A lysine on a strand of the target, a ribonuclease P protein component from an unclassified Oleiphilus, lay among aromatic, aliphatic and acidic side chains of the starting antibody Fv. All structures were modeled, so every effect on binding is a prediction rather than a measurement.

Target sequence: MTETSDKTFPKSIRLLNAKDYSEVFSSVDIKISTQFFLCLARKRHDTNPRLGIIVAKKNVRLAVNRNRVKRLLRESFRHHKQDIPSYDIVLLAKHSSNQAEAEKISKELQYVWRKLKQKAKS

Starting Fv: VH: QVQLQQPGAELVQPGTSVRLSCKASGYGLTVDVTHWVKQRPGQGLEWIGEINLKNDKTNYNEKFKTKATLTVDKSSSTAYMQLSSLTSEDSAVYYCTRPEILVYSFAYWGQGTLVTVSA VL: DIQMTQSPASLSASVGETVTITCRASGNVDIIVAWYQQKQGKSPQLLVYNADDLLDGVPSRFSGSESGTQYSLKINSLQPEDFGSYYCQHDYNNIYTFGSGTKLELK

This is the structural model for those sequences.
């Protein structure tokens, strides 16, 4: 399960270091706030989106829950990347995502991708 | 830890301009954007605008677009706000503030500069 | 434009009481909400971000919540250092607006 997530989330579609994250935070073009996540996005000049994930221990205390949230995020991004516009995207998990049902997380992530596409056109 | 240093006070005359400084120092994960906030005596907080310290992009509250001009000296990590055509309405404390990366809200605040416009 | 209506404007309470301060947004849109404390003569200090996430170092007696367009800051068992002014703030489309403030005073 974790091996499959790592194999399907290559470096070309993810933020790799603190500099990548900092560049998003310093130049946010789109912000989307939901019950479980804060989405910050910066427009790219490339053809594909990239994803960075932040699941802080202070917000999601148990490691098993942090790993579950990360896996759900990676899976959702991979499945929807054809519809995600070319942005560098940071997703921060809120405290409310701790122990949230997987189905609710997945539905909310679909909303995030749809909203991002909508806001990218304006 | 990131610290934002501002001058304590400025006494200025009506009709003149003043330039306020905000120097960032220390280590930490901060966003490279400086925001400015006005607080008149006994009043609430009012956002003026922001400037990106790397690319000089600005974003202003429309109310302040002709009153305030934001600039940056990238080599010294110092943001500036110039207030023009000063009136008594401009007498206030002016704060600079910066978001923290992981929090993405105004986590770091300067001590504020008290601007007094006196006849 | 999104307006935030903060209430109450002032509040008197005793040490040990529990108080709630609210902000209501004028529309049901994607907004990012934070709460700040300002003690007299001092800079504002961030307490809560993303509506309900507590900043490290803030006492656990503080909590934020969100229900529809209403955002609340609750302070359980007030301490002497909690008296001061409180502001909500929203970020909508990179426009930042502070609530009018709540002055929390010792009864």
């Amino acid at each position: 399960m974790t091996e499959t997530s790592d194999k399907t989330f290559p470096k070309s579609i993810r933020l790799l270091n603190a500099k990548d994250y900092s560049e998003v935070f310093s130049s946010v073009d789109i912000k989307i706030s939901t019950q479980f996540f804060l989405c910050l996005a910066r427009k790219r000049h490339d053809t594909n989106p990239r994803l960075g994930i932040i699941v802080a221990k202070k917000n999601v205390r148990l490691a098993v829950n942090r790993n579950r949230v990360k896996r759900l995020l990676r899976e959702s991004f991979r499945h929807h990347k054809q519809d995600i516009p070319s942005y560098d995207i940071v997703l921060l998990a809120k405290h409310s995502s701790n122990q949230a049902e997987a189905e609710k997380i997945s539905k909310e992530l679909q909303y995030v991708w749809r909203k991002l596409k909508q806001k990218a056109k304006s | 830890q990131v610290q934002l240093q501002q001058p304590g006070a400025e006494l200025v005359q009506p009709g003149t301009s003043v330039r306020l400084s905000c120097k960032a120092s220390g280590y930490g994960l901060t966003v490279d954007v400086t925001h400015w906030v006005k607080q008149r005596p006994g009043q609430g907080l009012e956002w003026i605008g922001e400037i990106n310290l790397k690319n000089d992009k600005t974003n202003y509250n429309e109310k302040f677009k002709t009153k305030a001009t934001l600039t940056v000296d990238k080599s010294s990590s110092t943001a500036y706000m110039q207030l023009s055509s000063l009136t008594s309405e401009d007498s206030a404390v002016y704060y600079c503030t910066r978001p923290e990366i992981l929090v993405y809200s105004f986590a770091y605040w300067g001590q504020g500069t008290l601007v007094t416009v006196s006849a | 434009d999104i307006q935030m209506t903060q209430s109450p404007a002032s509040l008197s309470a005793s040490v040990g009481e529990t108080v709630t301060i609210t902000c209501r947004a004028s529309g049901n849109v994607d907004i990012i909400v934070a709460w700040y404390q300002q003690k007299q003569g001092k800079s504002p200090q961030l307490l809560v971000y993303n509506a309900d996430d507590l900043l490290d170092g803030v006492p656990s007696r503080f909590s934020g919540s969100e229900s529809g367009t209403q955002y609340s800051l609750k302070i359980n068992s007030l301490q002497p250092e909690d008296f001061g002014s409180y502001y909500c703030q929203h970020d909508y489309n990179n426009i930042y607006t502070f609530g009018s403030g709540t002055k929390l005073e010792l009864k």

Residues were numbered sequentially along the heavy chain (HC), light chain (LC) and target. The lysine, target Lys31, formed a salt bridge with LC Asp91, hydrogen-bonded to LC Asn94 and Tyr96, and lay against LC Ile32 and HC Tyr104. The HC also covered the target helix bearing Phe25 and Ser26. Each mutant was compared with the parent, the best design up to that point.

Replacing HC Val33 with Tyr, in CDR-H1, was expected to hurt binding severely. The valine had rested against target Ser26, and the mutant could not be placed reliably on the target. An aromatic ring was probably too large for this spot.

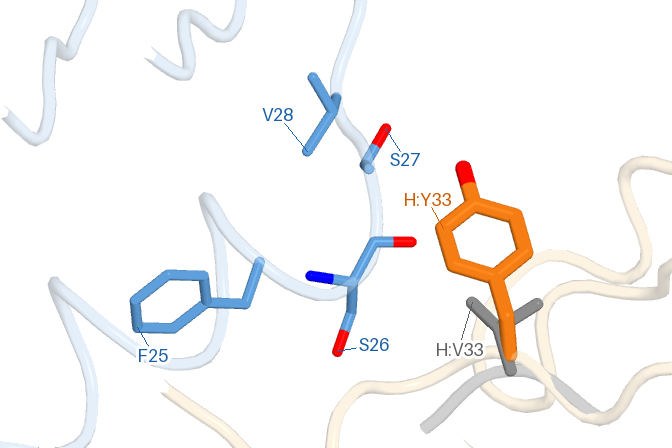
HC Val33 to Tyr, overlaid on the parent's pose near target Phe25, Ser26, Ser27 and Val28, with the old side chain gray, the new one orange and target residues blue. Each close-up shows one of several predicted models, with close polar atoms joined by dashes; the text counts only contacts that most of the models share.

Next door, HC Asp32 to Leu left predicted affinity essentially unchanged. This position hydrogen-bonded to target Ser26 through its backbone, which leucine could do equally well. New polar contacts elsewhere brought no net benefit, and the parent was retained.

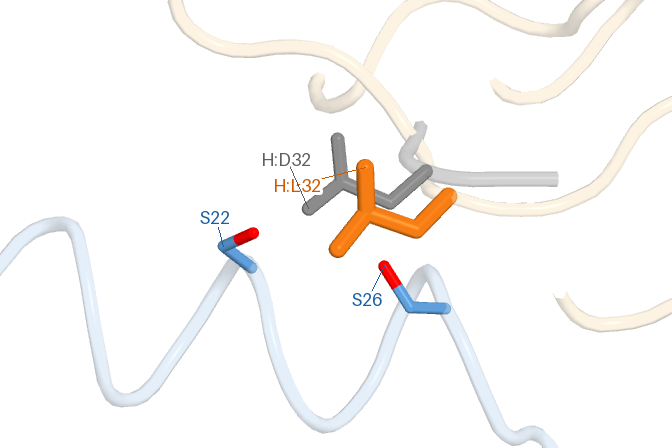
HC Asp32 to Leu, with target Ser22 and Ser26.

With HC Val31 to Asp, computed binding went down sharply. Valine had packed against target Phe25 and Ser26, whereas the mutant found no dependable binding mode. Pressing a carboxylate against a phenyl ring likely cost hydration without offering a compensating charge.

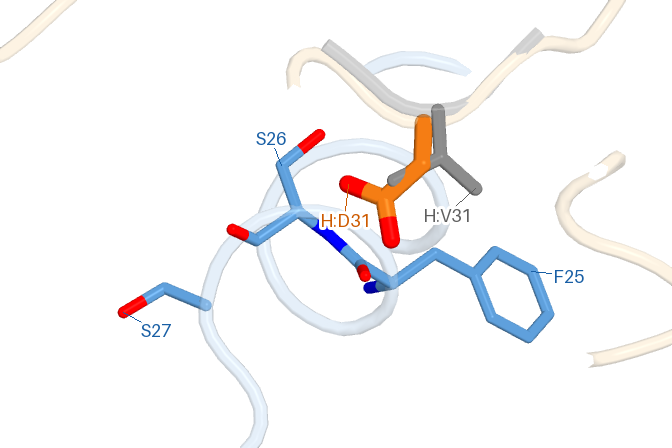
HC Val31 to Asp, overlaid on the parent's pose near target Phe25, Ser26 and Ser27.

HC Leu102 to Gly, in CDR-H3, increased predicted affinity. Leucine had leaned on target Ile54, while glycine only grazed Phe25, Ile54 and Leu92. HC Tyr104 gained a hydrogen bond to target Lys31, and LC Tyr49 switched its hydrogen bond from target Lys58 to Asn59. Removing the side chain may have let the loop settle more favorably. This mutant became the parent.

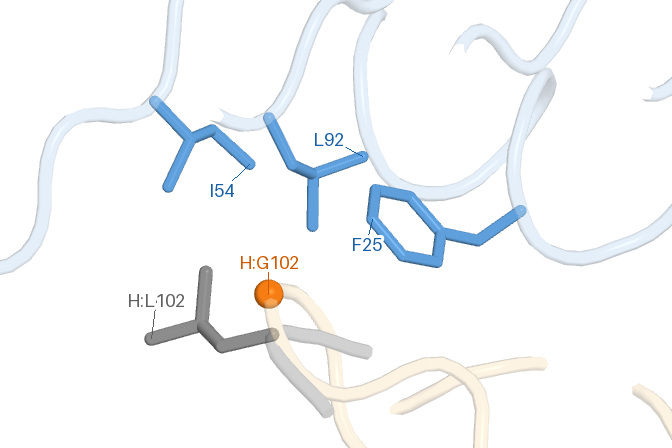
HC Leu102 to Gly, with target Phe25, Ile54 and Leu92.

In CDR-L2, LC Leu55 to Ala was expected to help. Neither side chain did more than brush target Lys58, but with alanine that lysine formed a salt bridge with LC Asp56 and regained its hydrogen bond to LC Tyr49. The smaller residue perhaps gave its neighbors better access, and it was carried forward.

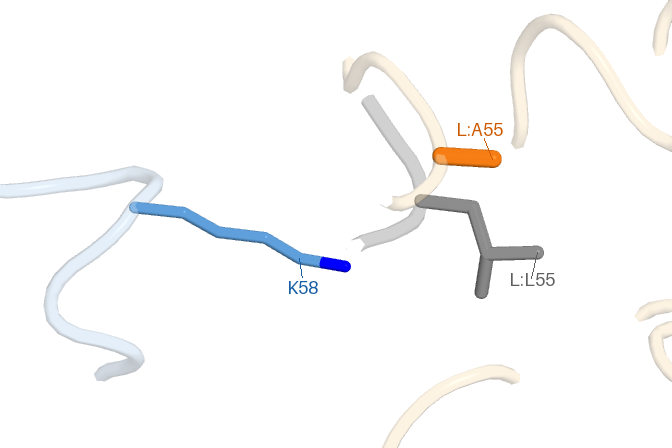
LC Leu55 to Ala, with target Lys58.

Predicted affinity decreased when HC Gly102 was changed to Trp. The indole reached target Ala18, Tyr21 and Ile54, and LC Asn94 gained a hydrogen bond to the backbone of target Val28, but HC Tyr104 lost its packing against target Leu38. Since glycine outperformed both leucine and tryptophan, bulk here seemed to interfere with the fit of the loop.

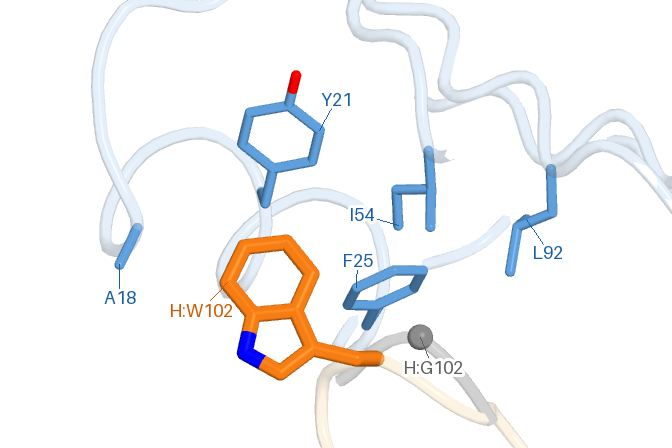
HC Gly102 to Trp, with target Ala18, Tyr21, Phe25, Ile54 and Leu92.

HC Lys57 to Asn, in CDR-H2, made no appreciable difference to computed binding. Neither residue engaged the target consistently, so the lost charge apparently mattered little. The lysine stayed.

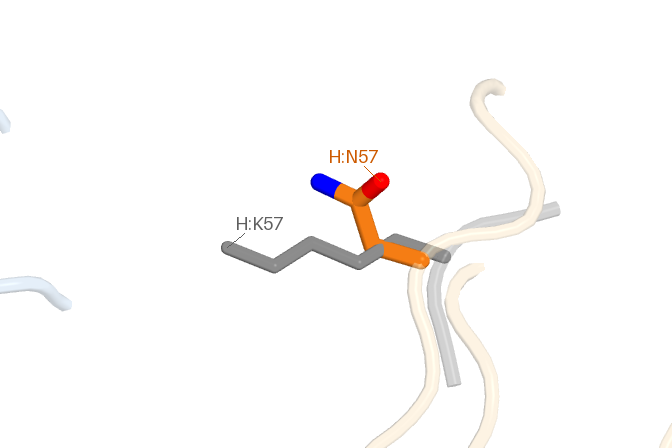
HC Lys57 to Asn, with no target residue near enough to be shown.

LC Ile32 to Gln, in CDR-L1, caused a large decrease in predicted affinity. Isoleucine had packed against target Lys31 and Leu38, and no trustworthy complex emerged for the mutant. Much of a lysine side chain is hydrocarbon, so these residues probably presented a greasy surface ill suited to an amide.

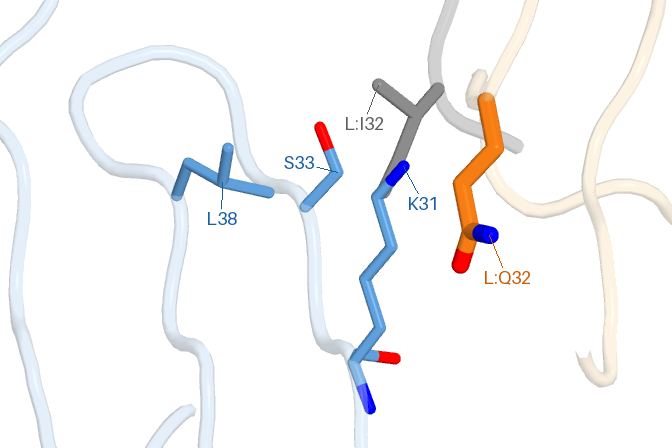
LC Ile32 to Gln, with target Lys31, Ser33 and Leu38.

Computed binding went up with LC Leu54 to Trp, in CDR-L2. Leucine had scarcely reached target Lys58. Tryptophan packed against target His95 and hydrogen-bonded through its own backbone to Asn59, although the bond between LC Tyr49 and target Lys58 was lost. The broad ring plausibly covered surface beyond the reach of leucine, and the mutant became the parent.

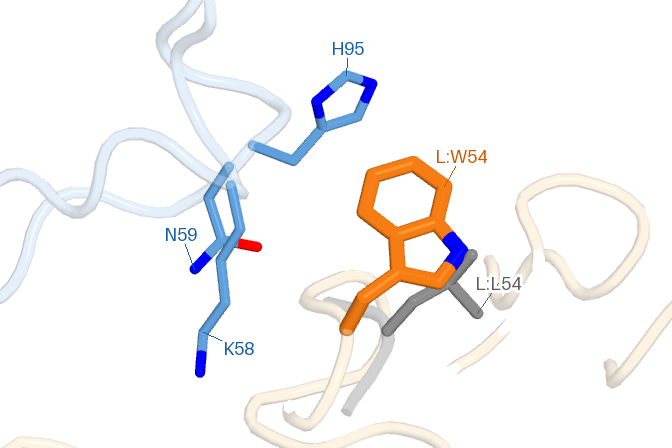
LC Leu54 to Trp, with target Lys58, Asn59 and His95.

HC Pro99 to Tyr, in CDR-H3, was expected to help binding. Neither residue kept contact with the target. Elsewhere, HC Lys54 gained a salt bridge to target Glu23 and LC Asp52 a hydrogen bond to the backbone of target His95, while HC Leu29, Thr30 and Asp32 lost contacts. Removing the proline may have reshaped the loop, but these exchanges did not clearly explain the gain. The tyrosine was kept.

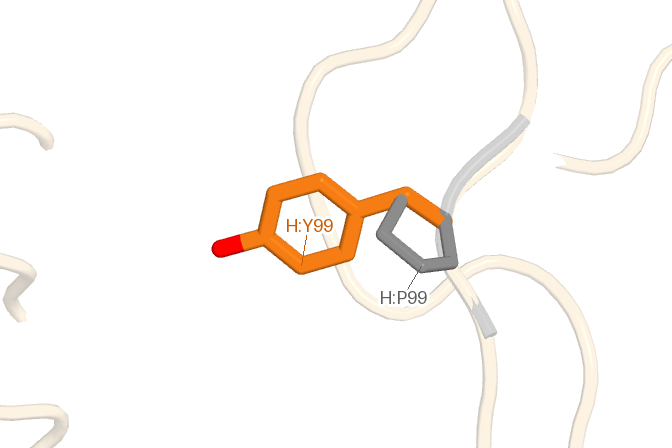
HC Pro99 to Tyr, with no target residue near enough to be shown.

HC Lys54 to Pro, in CDR-H2, lowered predicted affinity greatly. The salt bridge to target Glu23 vanished, as did hydrogen bonds from HC Asn52 to target Ser26, LC Ile31 to target Ser33, and LC Asp52 to target His95. Such scattered losses suggested that proline, which restricts the backbone, had disturbed more than an ion pair.

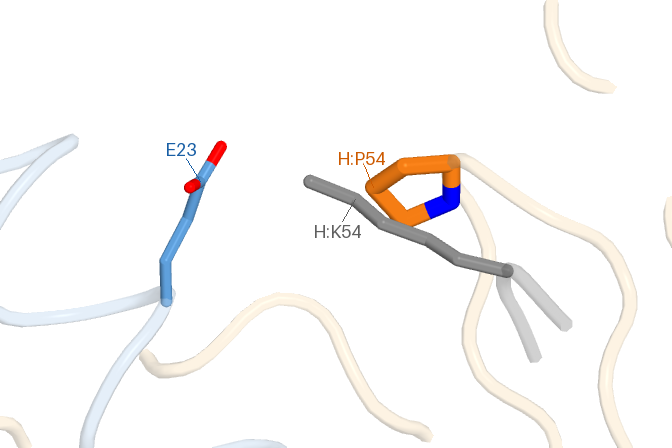
HC Lys54 to Pro, with target Glu23.

LC Asp91 to Lys, in CDR-L3, was expected to hurt badly. Aspartate had packed against target Lys31 and paired with its charge, whereas the mutant gave no credible complex. Loss of the salt bridge was the likely cause, perhaps compounded by repulsion between the lysines.

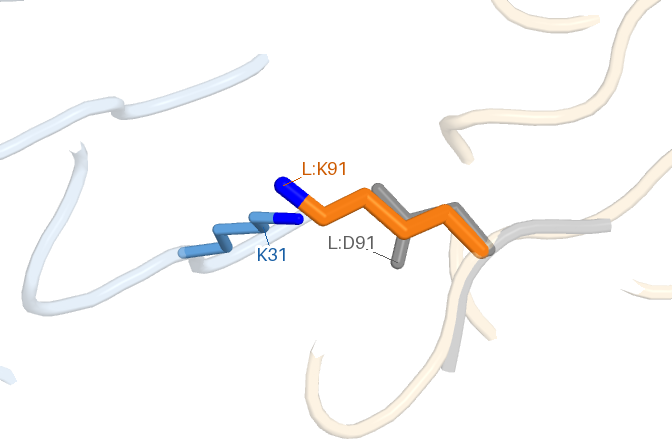
LC Asp91 to Lys, overlaid on the parent's pose near target Lys31.

For LC Asp53 to Glu, in CDR-L2, computed binding went down steeply. Glutamate preserved the packing on target Lys94 and the hydrogen bond to the His95 backbone, and added hydrogen bonds to Asn59 and His95. However, LC Asp30 lost its salt bridge to target Lys115, LC Ile31 its bond to target Ser33, and HC Asn52 its bond to target Ser26. The extra methylene may have shifted the whole Fv, buying local contacts at the expense of distant ones.

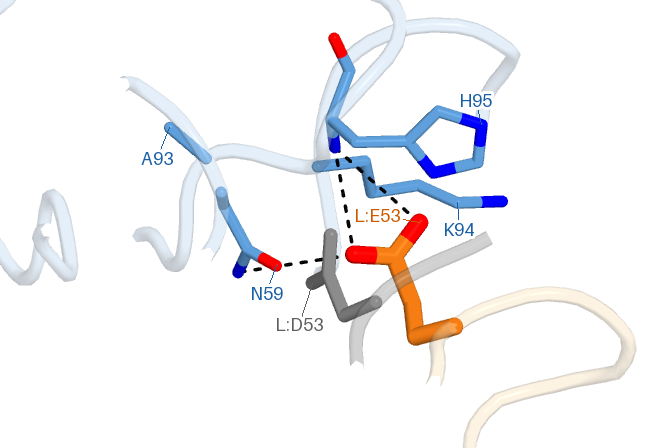
LC Asp53 to Glu, with target Asn59, Ala93, Lys94 and His95.

Changing LC Trp54 back to Leu decreased predicted affinity. In this parent, tryptophan packed against target Lys58 and His95 and made the backbone hydrogen bond to Asn59. Leucine only skimmed Lys58 and Asn59, and the salt bridge between HC Lys54 and target Glu23 also disappeared. The indole's advantage thus held with HC Tyr99 present, and tryptophan remained.

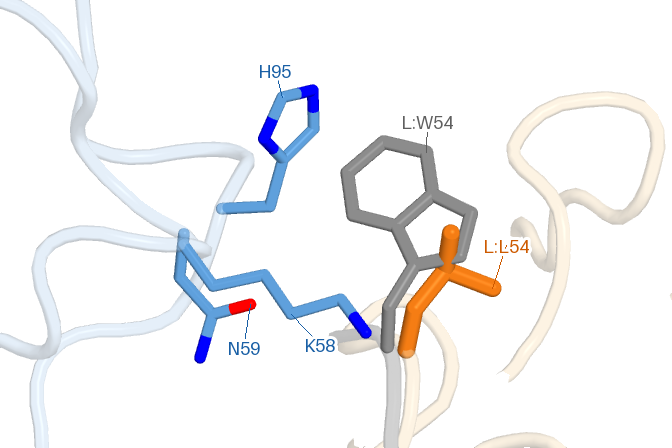
LC Trp54 to Leu, with target Lys58, Asn59 and His95.

LC Asp91 to Tyr produced a large drop in computed binding. The aspartate's salt bridge to target Lys31 was no longer possible, and the mutant's placement was uncertain. Because neutral tyrosine fared poorly, as lysine had, the position seemed to need a compact acid, although charge and size were not tested separately.

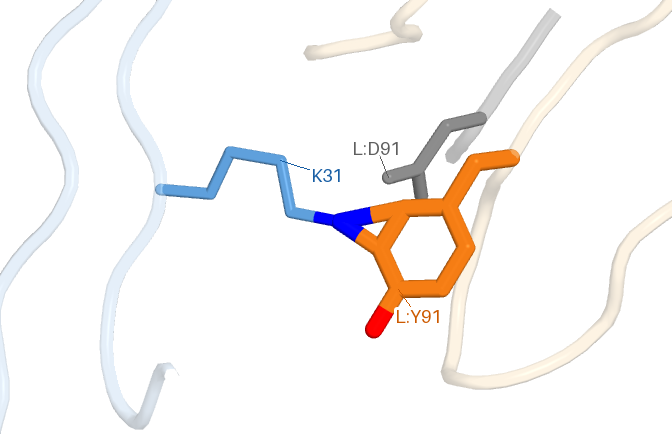
LC Asp91 to Tyr, overlaid on the parent's pose near target Lys31.

LC Asp30 to Ile, in CDR-L1, was expected to hurt. Aspartate had formed salt bridges with target Lys115 and Lys119 and a hydrogen bond to the Ser33 backbone, whereas isoleucine merely rested on Ser33. Hydrogen bonds from LC Ile31 and Asp52 were lost too. A hydrocarbon was presumably a poor partner for this basic patch, and aspartate was retained.

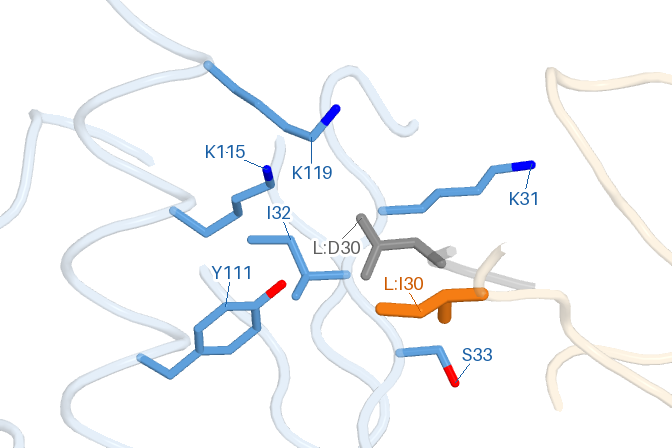
LC Asp30 to Ile, with target Lys31, Ile32, Ser33, Tyr111, Lys115 and Lys119.

The best design combined HC Pro99 to Tyr, HC Leu102 to Gly, LC Leu54 to Trp and LC Leu55 to Ala. Its predicted binding was far better than that of the starting Fv, and its interface was modeled with confidence.

Final Fv: VH: QVQLQQPGAELVQPGTSVRLSCKASGYGLTVDVTHWVKQRPGQGLEWIGEINLKNDKTNYNEKFKTKATLTVDKSSSTAYMQLSSLTSEDSAVYYCTRYEIGVYSFAYWGQGTLVTVSA VL: DIQMTQSPASLSASVGETVTITCRASGNVDIIVAWYQQKQGKSPQLLVYNADDWADGVPSRFSGSESGTQYSLKINSLQPEDFGSYYCQHDYNNIYTFGSGTKLELK

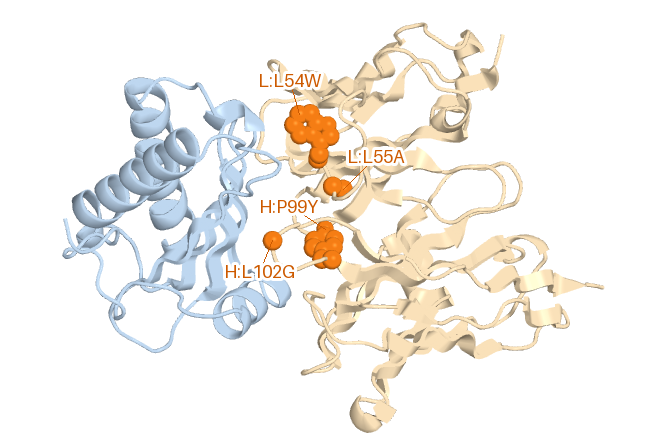
The final complex, with the target pale blue, the Fv pale orange and side chains that differ from the start shown as orange spheres.

Overall, the predictions favored a binder that met target Lys31 with both charge and hydrocarbon: aspartate at LC 91 and isoleucine at LC 32, alongside HC Tyr104, which was never varied. They favored aspartate at LC 30 for target Lys115 and Lys119, lysine at HC 54 for target Glu23, and small nonpolar residues at HC 31 and 33 against the helix bearing Phe25 and Ser26. Near target Lys58, Asn59 and His95, the preferred LC arrangement was a short acid at 53, a broad aromatic at 54 and a small residue at 55. CDR-H3 did best with tyrosine at HC 99 and glycine at HC 102.

The models argued against bulk at HC 33 or 102, polar groups at HC 31 or LC 32, proline at HC 54, and removing or lengthening the LC acids that were tested. Additional local contacts were no guarantee of better predicted binding when the rest of the interface loosened.